Interviewer: What is the target, and where does the binder sit?

Designer: It is a DUF3140 domain-containing protein from Actinomycetes. The site combines helices and loops, with hydrophobic patches among many acidic side chains. Every structure and binding effect we discuss is computed rather than measured.

Interviewer: The target sequence is: MTDHADPGVDMLWEEFHRVVNMSSDELRSWLLTSASGEEGFRSSPDLGVAELGRRVLHVLAKRKGDLTSADVETMNRVVDLVEERRSGAPADAGGRDEWRRELMSVGHDPLRPSGFDSLE

The starting 90-residue minibinder is: MEKELYDFRQLLKRLHKRGTVTEEELRRVRIRLQELKDEVEGAGNISLNADILWRLVQRVARKIVRIFKEKYPEDEGIQEELREIKEILQ

Structure prediction before any mutation:
């Protein structure tokens, strides 16, 4: 455990929490709602995003000192996904609905104010 | 290595936050980015912290390319440096 010698982990932890702007309870509820209505919708390869969202819930329950390499990879994947999807936001209403739902599944609601644009 | 990655990431963040760059500044960024990439790829093992810092550097550098490509569309020198930085990040 390091308490003041891992600036990379500290910076990633801060970036992750700026990106994840939904509470654990909100994300859990969103994932359960999506899963409960998903029988006809789960045919998509994009269902891996919901698995990533469940990993986000796991990371949110941890103290920074308890993070594993798998948790670091989860945080990196989420930050990269959110950055990528927000840089290419669709113009059409249907695409924006799908875009928002995908981001919410990893804990990021792009319609909320967040630190994403201001801090990076 | 970790100190160098940390310092470079902070430099990139300052440029990003400042919102402006010169061709000379981008040239220095390109050269330094290539040097750090070579060091990371040439190392036999790197710490988890160094790996994270390298990913953070790449992330900020990608943001710089995206923002300044749009801000300086007619500056051929800046566009060339940004293109080369993008290639290093691939």
């Amino acid at each position: 455990m390091t308490d003041h010698a891992d600036p990379g982990v500290d910076m990633l932890w801060e970036e992750f929490h700026r990106v994840v702007n939904m509470s654990s309870d909100e994300l859990r509820s969103w994932l359960l709602t999506s899963a409960s209505g998903e029988e006809g919708f789960r045919s998509s390869p994009d269902l891996g995003v919901a698995e990533l969202g469940r990993r986000v819930l796991h990371v949110l329950a941890k103290r920074k000192g308890d993070l594993t390499s798998a948790d670091v990879e989860t945080m990196n994947r989420v930050v990269d996904l959110v950055e990528e999807r927000r840089s290419g936001a669709p113009a059409d209403a249907g695409g924006r609905d799908e875009w928002r739902r995908e981001l919410m599944s990893v804990g990021h609601d792009p319609l909320r104010p967040s630190g994403f644009d201001s801090l990076e | 290595m970790e100190k160098e990655l940390y310092d470079f990431r902070q430099l990139l963040k300052r440029l990003h936050k400042r919102g402006t760059v010169t061709e000379e500044e981008l040239r220095r960024v390109r050269i330094r980015l290539q040097e750090l990439k070579d060091e990371v790829e040439g190392a036999g093992n790197i710490s988890l912290n160094a790996d994270i810092l390298w990913r953070l550097v790449q992330r900020v550098a990608r943001k710089i390319v995206r923002i300044f490509k749009e801000k300086y569309p007619e500056d051929e020198g800046i566009q060339e440096e940004l293109r080369e930085i993008k290639e290093i990040l691939q």

How do they meet?

Designer: Mostly through the binder's third helix, with help from its first.

Interviewer: The binder's H16, in helix 1, grazes target E120. How does binding shift, if at all, with H16N?

Designer: No real shift is predicted, so the start remains the running best. Asparagine makes no lasting contact, suggesting that histidine's light touch adds little.

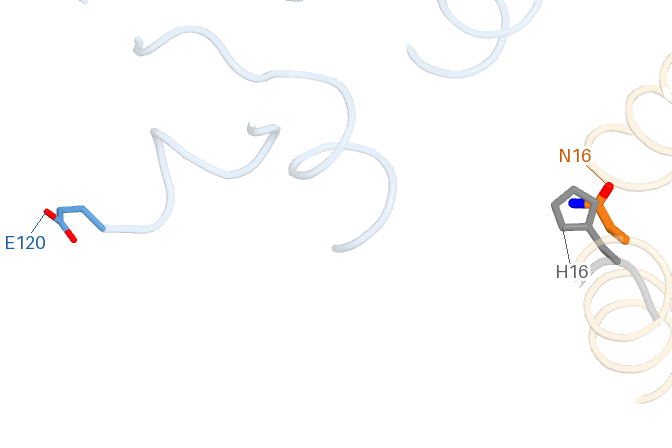
H16N near target E120, with the old side chain gray, the new one orange and target residues blue. Here and below, any dashes link polar atoms that lie close in one sampled model; the text goes by what most predictions agree on, which may be fewer bonds.

Interviewer: In helix 3, L56 rests on target M11, while R59 forms salt bridges with target E15 and D80 and a hydrogen bond with N76. Would L56I plus R59P disrupt binding?

Designer: Yes, severely in the prediction, which yields no reliable placement. Proline removes the charge and tends to break helices, making it the likelier cause, though neither mutation is isolated.

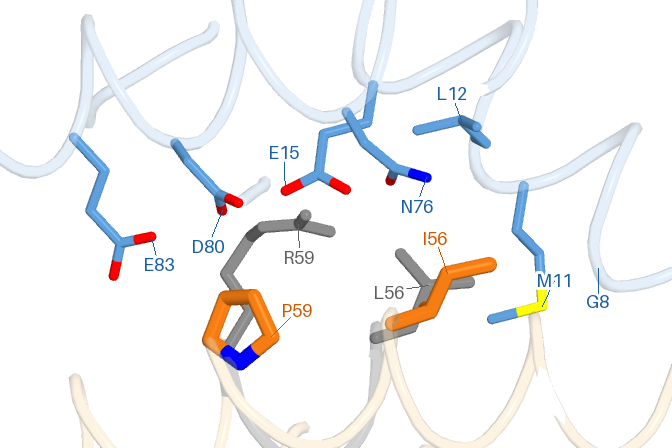
L56I and R59P laid onto the earlier pose, near target M11, E15, N76 and D80.

Interviewer: Further along helix 3, R62 pairs with target D80. Is the R62K variant worse at binding than the running best?

Designer: No, they're predicted to be comparable, and arginine stays. Lysine has no steady partner, but a new salt bridge between binder R9 and target E15 may compensate.

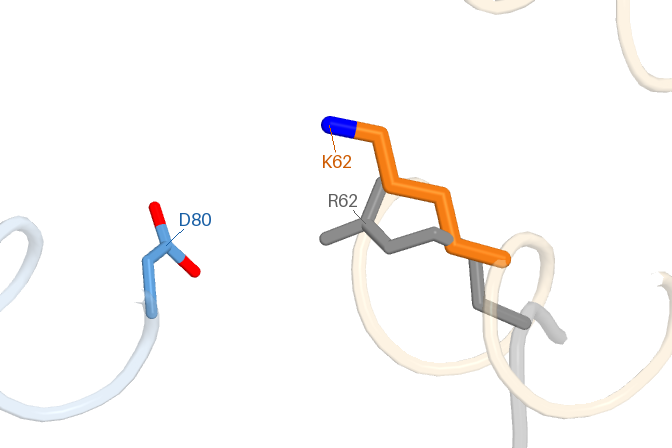
R62K beside target D80.

Interviewer: L53, in helix 3, lies against target G8. How does binding shift with L53I?

Designer: Upward in the prediction, making this the running best. Isoleucine still covers G8, while binder L48 eases off target V72 and binder R9 nears the like-charged target R18. These contacts don't explain the gain.

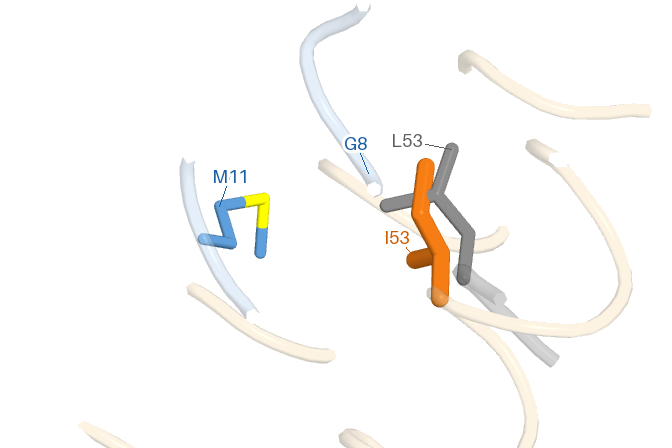
L53I with target G8 and M11.

Interviewer: The binder's H16 now leans on target L119. Would H16F disrupt binding?

Designer: No, modelled binding looks undisturbed, and histidine stays. Phenylalanine only brushes target E120, so its hydrophobic ring apparently finds little to bury against.

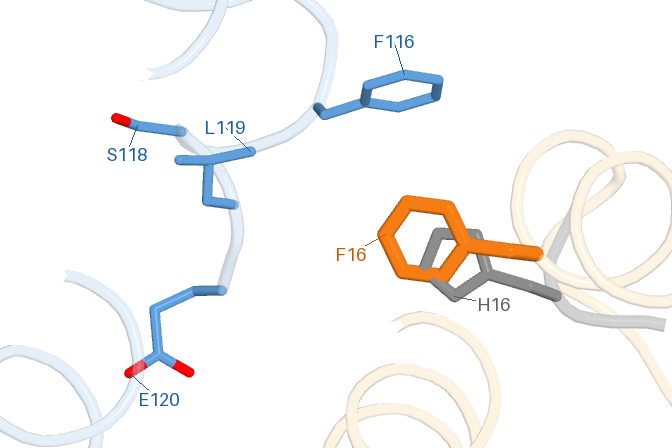
H16F near target F116, S118, L119 and E120.

Interviewer: L48, early in helix 3, just reaches target V72. Is the L48I variant worse than the running best?

Designer: Yes, predicted binding is worse, so leucine stays. Isoleucine holds no steady contact, though losing so faint a touch hardly accounts for the drop.

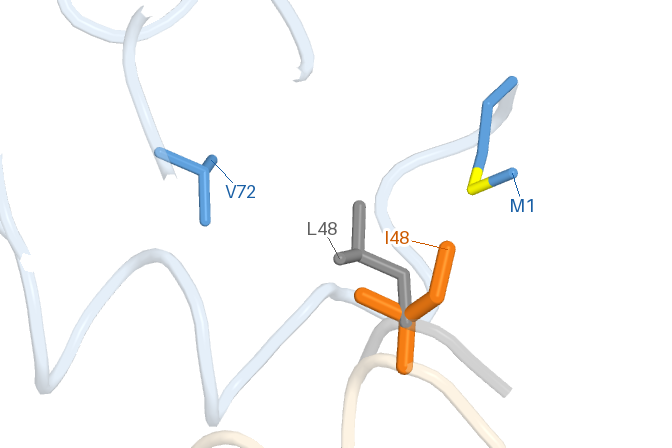
L48I with target M1 and V72.

Interviewer: Back to binder L56, which sits on target M11. Which way does binding move with L56Y?

Designer: Downward, by the prediction, so it is dropped. Tyrosine keeps M11 and reaches target E15, but binder Y6 loses M11 and binder K63 loses its bridge to E15. The larger ring probably displaces its neighbours.

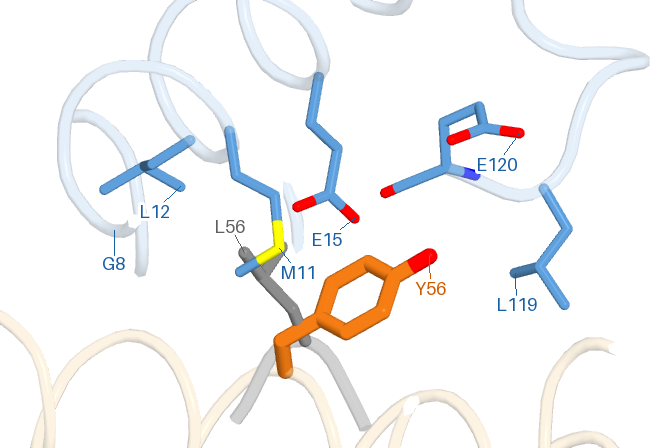
L56Y among target G8, M11, L12 and E15.

Interviewer: In the running best, K63 of helix 3 has that bridge to target E15. Would K63H disrupt binding?

Designer: Yes, predicted binding falls sharply, and no dependable arrangement emerges. Histidine is shorter and mostly neutral, so it probably cannot replace lysine against this acidic surface.

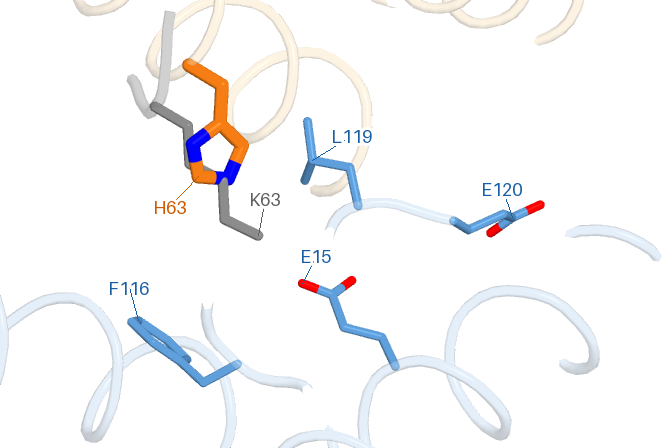
K63H with target E15, F116, L119 and E120.

Interviewer: N49, in helix 3, touches target D6 and hydrogen-bonds to the backbone of target G8. Is the N49Y variant worse at binding?

Designer: Yes, it is predicted to be far worse, with no convincing docked position. A small amide can approach the backbone closely, where a bulky ring probably cannot fit.

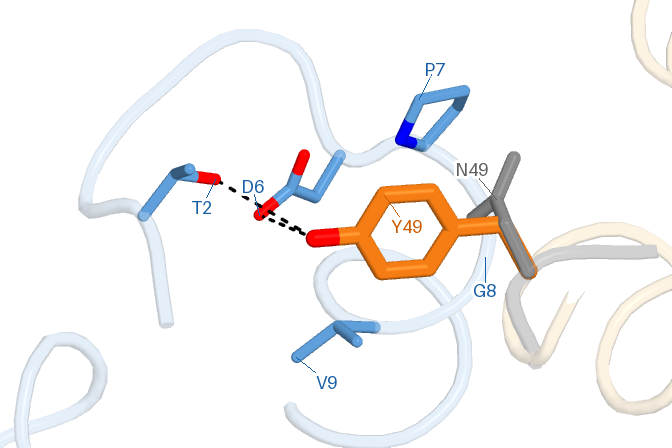
N49Y near target D6, P7, G8 and V9.

Interviewer: V60, also in helix 3, has no stable contact with the target. Does V60A shift binding?

Designer: Predicted binding shifts strongly upward, and this becomes the running best. Alanine nestles against target L119, binder R59 bridges to target E15, and binder Y6 meets target P7. Trimming the side chain plausibly lets the surfaces settle together.

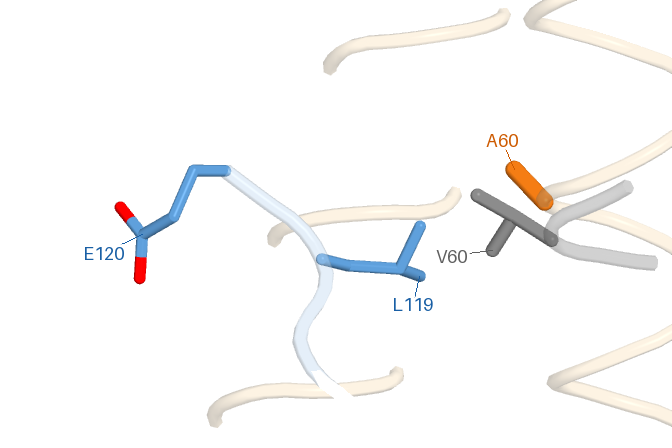
V60A beside target L119 and E120.

Interviewer: The binder's own L12, in helix 1, skims target L119. Would L12I disrupt binding?

Designer: No, it looks undisturbed in the prediction, and leucine stays. Isoleucine skims the same residue, suggesting a peripheral position where either shape serves.

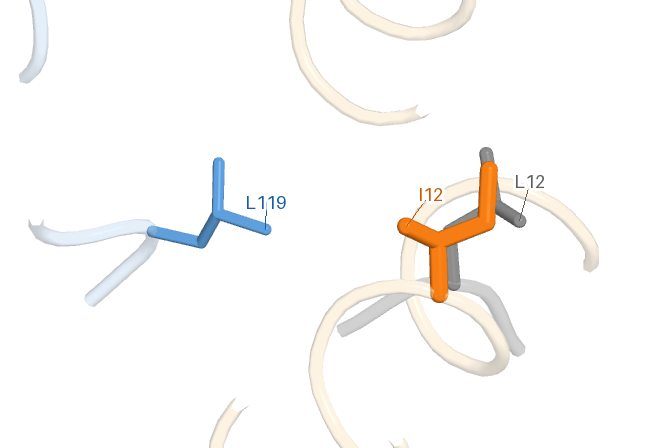
Binder mutation L12I near target L119.

Interviewer: Binder R62 now bridges to both target D80 and E83. Is the R62E variant worse than the running best?

Designer: Yes, computed binding is worse, so it is set aside. Glutamate only grazes E83. Since lysine gives up a bridge here without evident cost, repulsion between acids may matter more than the missing bridges.

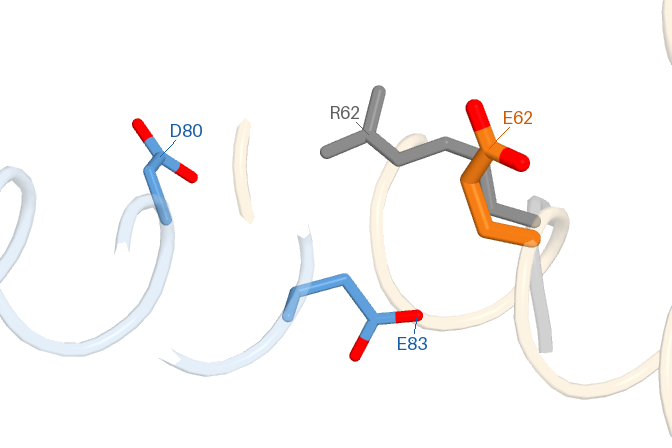
R62E with target D80 and E83.

Interviewer: R9, in helix 1, lies on target M11, close to the positive target R18. How does binding shift with R9I?

Designer: It isn't predicted to shift, so arginine stays. Isoleucine keeps the M11 contact and removes the like-charge pairing, while other contacts come and go. The effects may cancel.

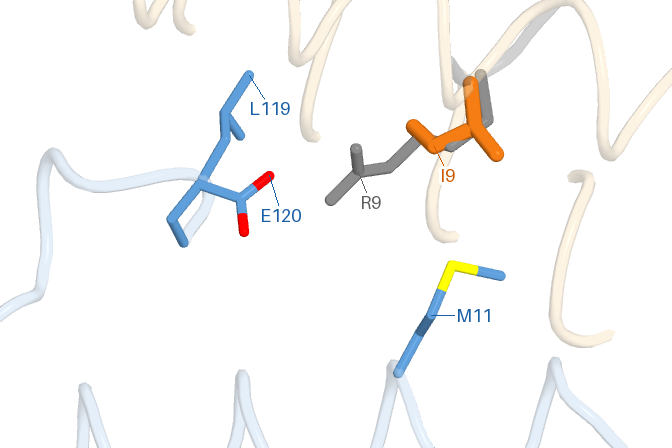
R9I with target M11, L119 and E120.

Interviewer: D51, in helix 3, has no regular partner on the target. Would D51Y disrupt binding?

Designer: No, it enhances predicted binding and is carried forward. Tyrosine lightly touches target E73 and N76, and binder R55 gains a bridge to target D80. Removing a negative charge near these acids may matter as much as adding the ring.

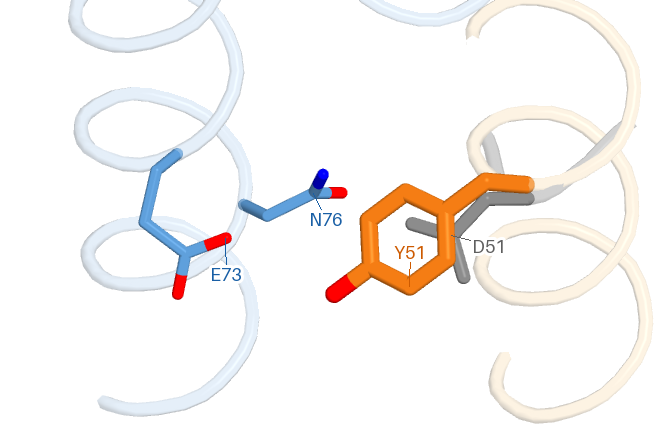
D51Y beside target E73 and N76.

Interviewer: In helix 3, I52 fits among target G8, V9, L12 and V72, while R55 bridges to target E73 and D80. Is the variant with I52L and R55T worse?

Designer: Yes, its predicted binding is far worse. Leucine misses target L12, and threonine loses both bridges, merely brushing target N76. Poorer packing, lost charge or both could be responsible.

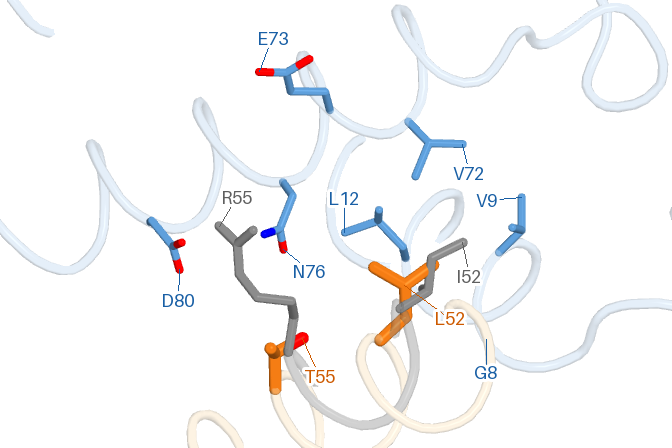
I52L and R55T with target V9, L12, V72, E73, N76 and D80.

Interviewer: Binder H16 rests on target L119, and binder I53 on target G8. How does binding shift with H16Y plus the reversal I53L?

Designer: It shifts upward in the prediction, and both are kept. Tyrosine retains L119 and hydrogen-bonds to the backbone of target D117, leucine still covers G8, and binder K17 pairs with target E120. The hydroxyl may offer something phenylalanine lacks, but neither mutation can take the credit alone.

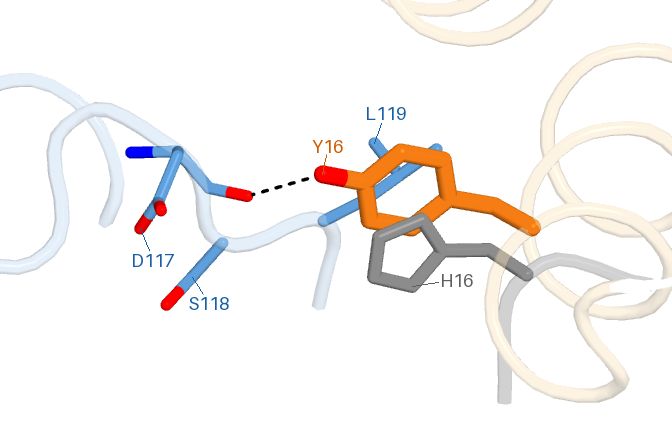
H16Y with target D117, S118 and L119.

Interviewer: K13, in helix 1, lies along target L119 and E120, and binder N49 still bonds to the backbone of target G8. Would K13N with N49L disrupt binding?

Designer: Yes, modelled binding is badly disrupted, so neither is kept. Asparagine holds only L119, while leucine loses the hydrogen bond and just skims target D6, G8 and V9. Together with N49Y, this points toward position 49, though K13N may contribute.

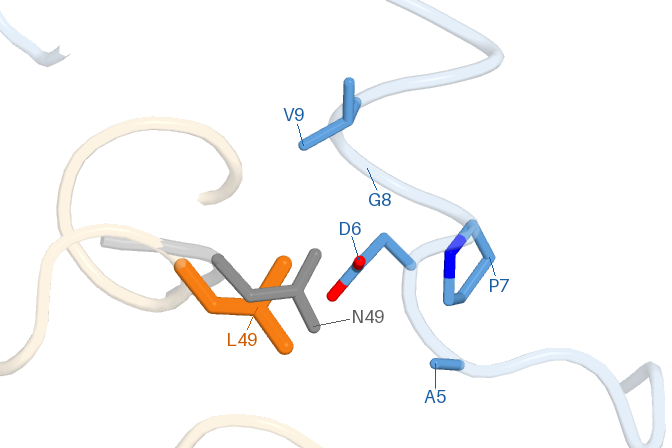
N49L near target D6, G8 and V9.

Interviewer: Binder L48 now sits against target S69 and V72. In this setting, is L48I worse than the running best?

Designer: No, their predicted binding is comparable, and leucine stays. Isoleucine loses S69 but this time holds V72, so its cost seems to depend on the surrounding interface.

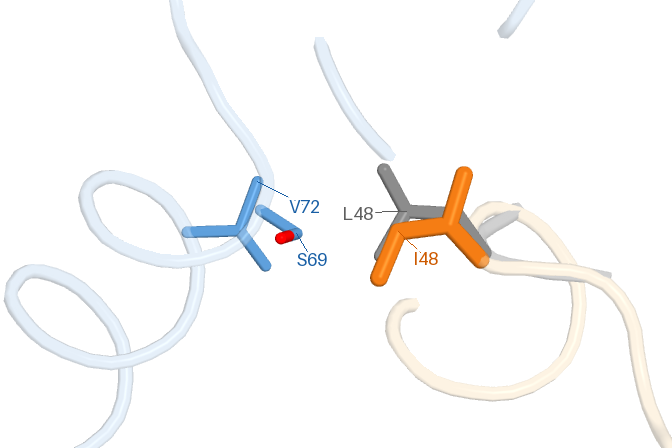
L48I with target S69 and V72.

Interviewer: Which design comes out best overall?

Designer: The one carrying H16Y, D51Y and V60A, with position 53 back at leucine. It is predicted to bind far better than the start, with a confidently modelled interface.

Its sequence is: MEKELYDFRQLLKRLYKRGTVTEEELRRVRIRLQELKDEVEGAGNISLNAYILWRLVQRAARKIVRIFKEKYPEDEGIQEELREIKEILQ

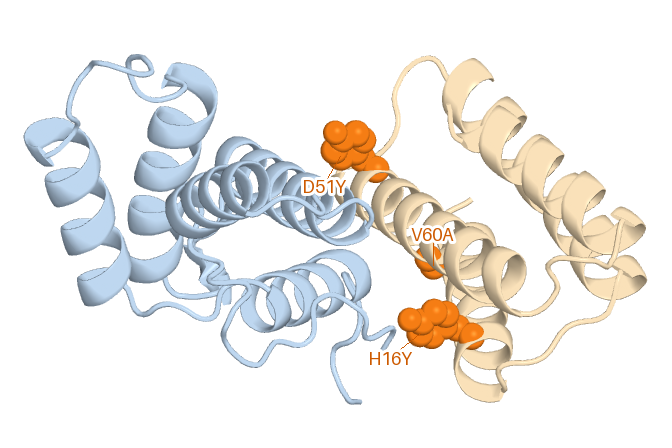
The final complex, with the target pale blue, the binder pale orange and side chains that differ from the start as orange spheres.

Interviewer: What does this target want from a binder?

Designer: The predictions favor a helix with close packing followed by positive charge. Binder N49 supplies a small amide for the target's G8 backbone. Binder L48, I52, L53 and L56 supply aliphatic side chains for the patch around target G8, M11 and V72. Long, positive side chains at binder positions 55, 59 and 63, supported by 62, meet target E15, E73, D80 and E83, although the evidence for 52, 55 and 59 comes from paired mutations.

Around that core, they favor a small alanine at binder position 60 against target L119, and tyrosine over aspartate at 51, where it finally hydrogen-bonds to target E73. Less certainly, they favor tyrosine at 16, reaching the target's D117 backbone.

On the binder, they argue against large or hydrophobic replacements at 49, a bulky ring at 56, an acid at 62, histidine at 63 and, probably, proline within the main contact helix.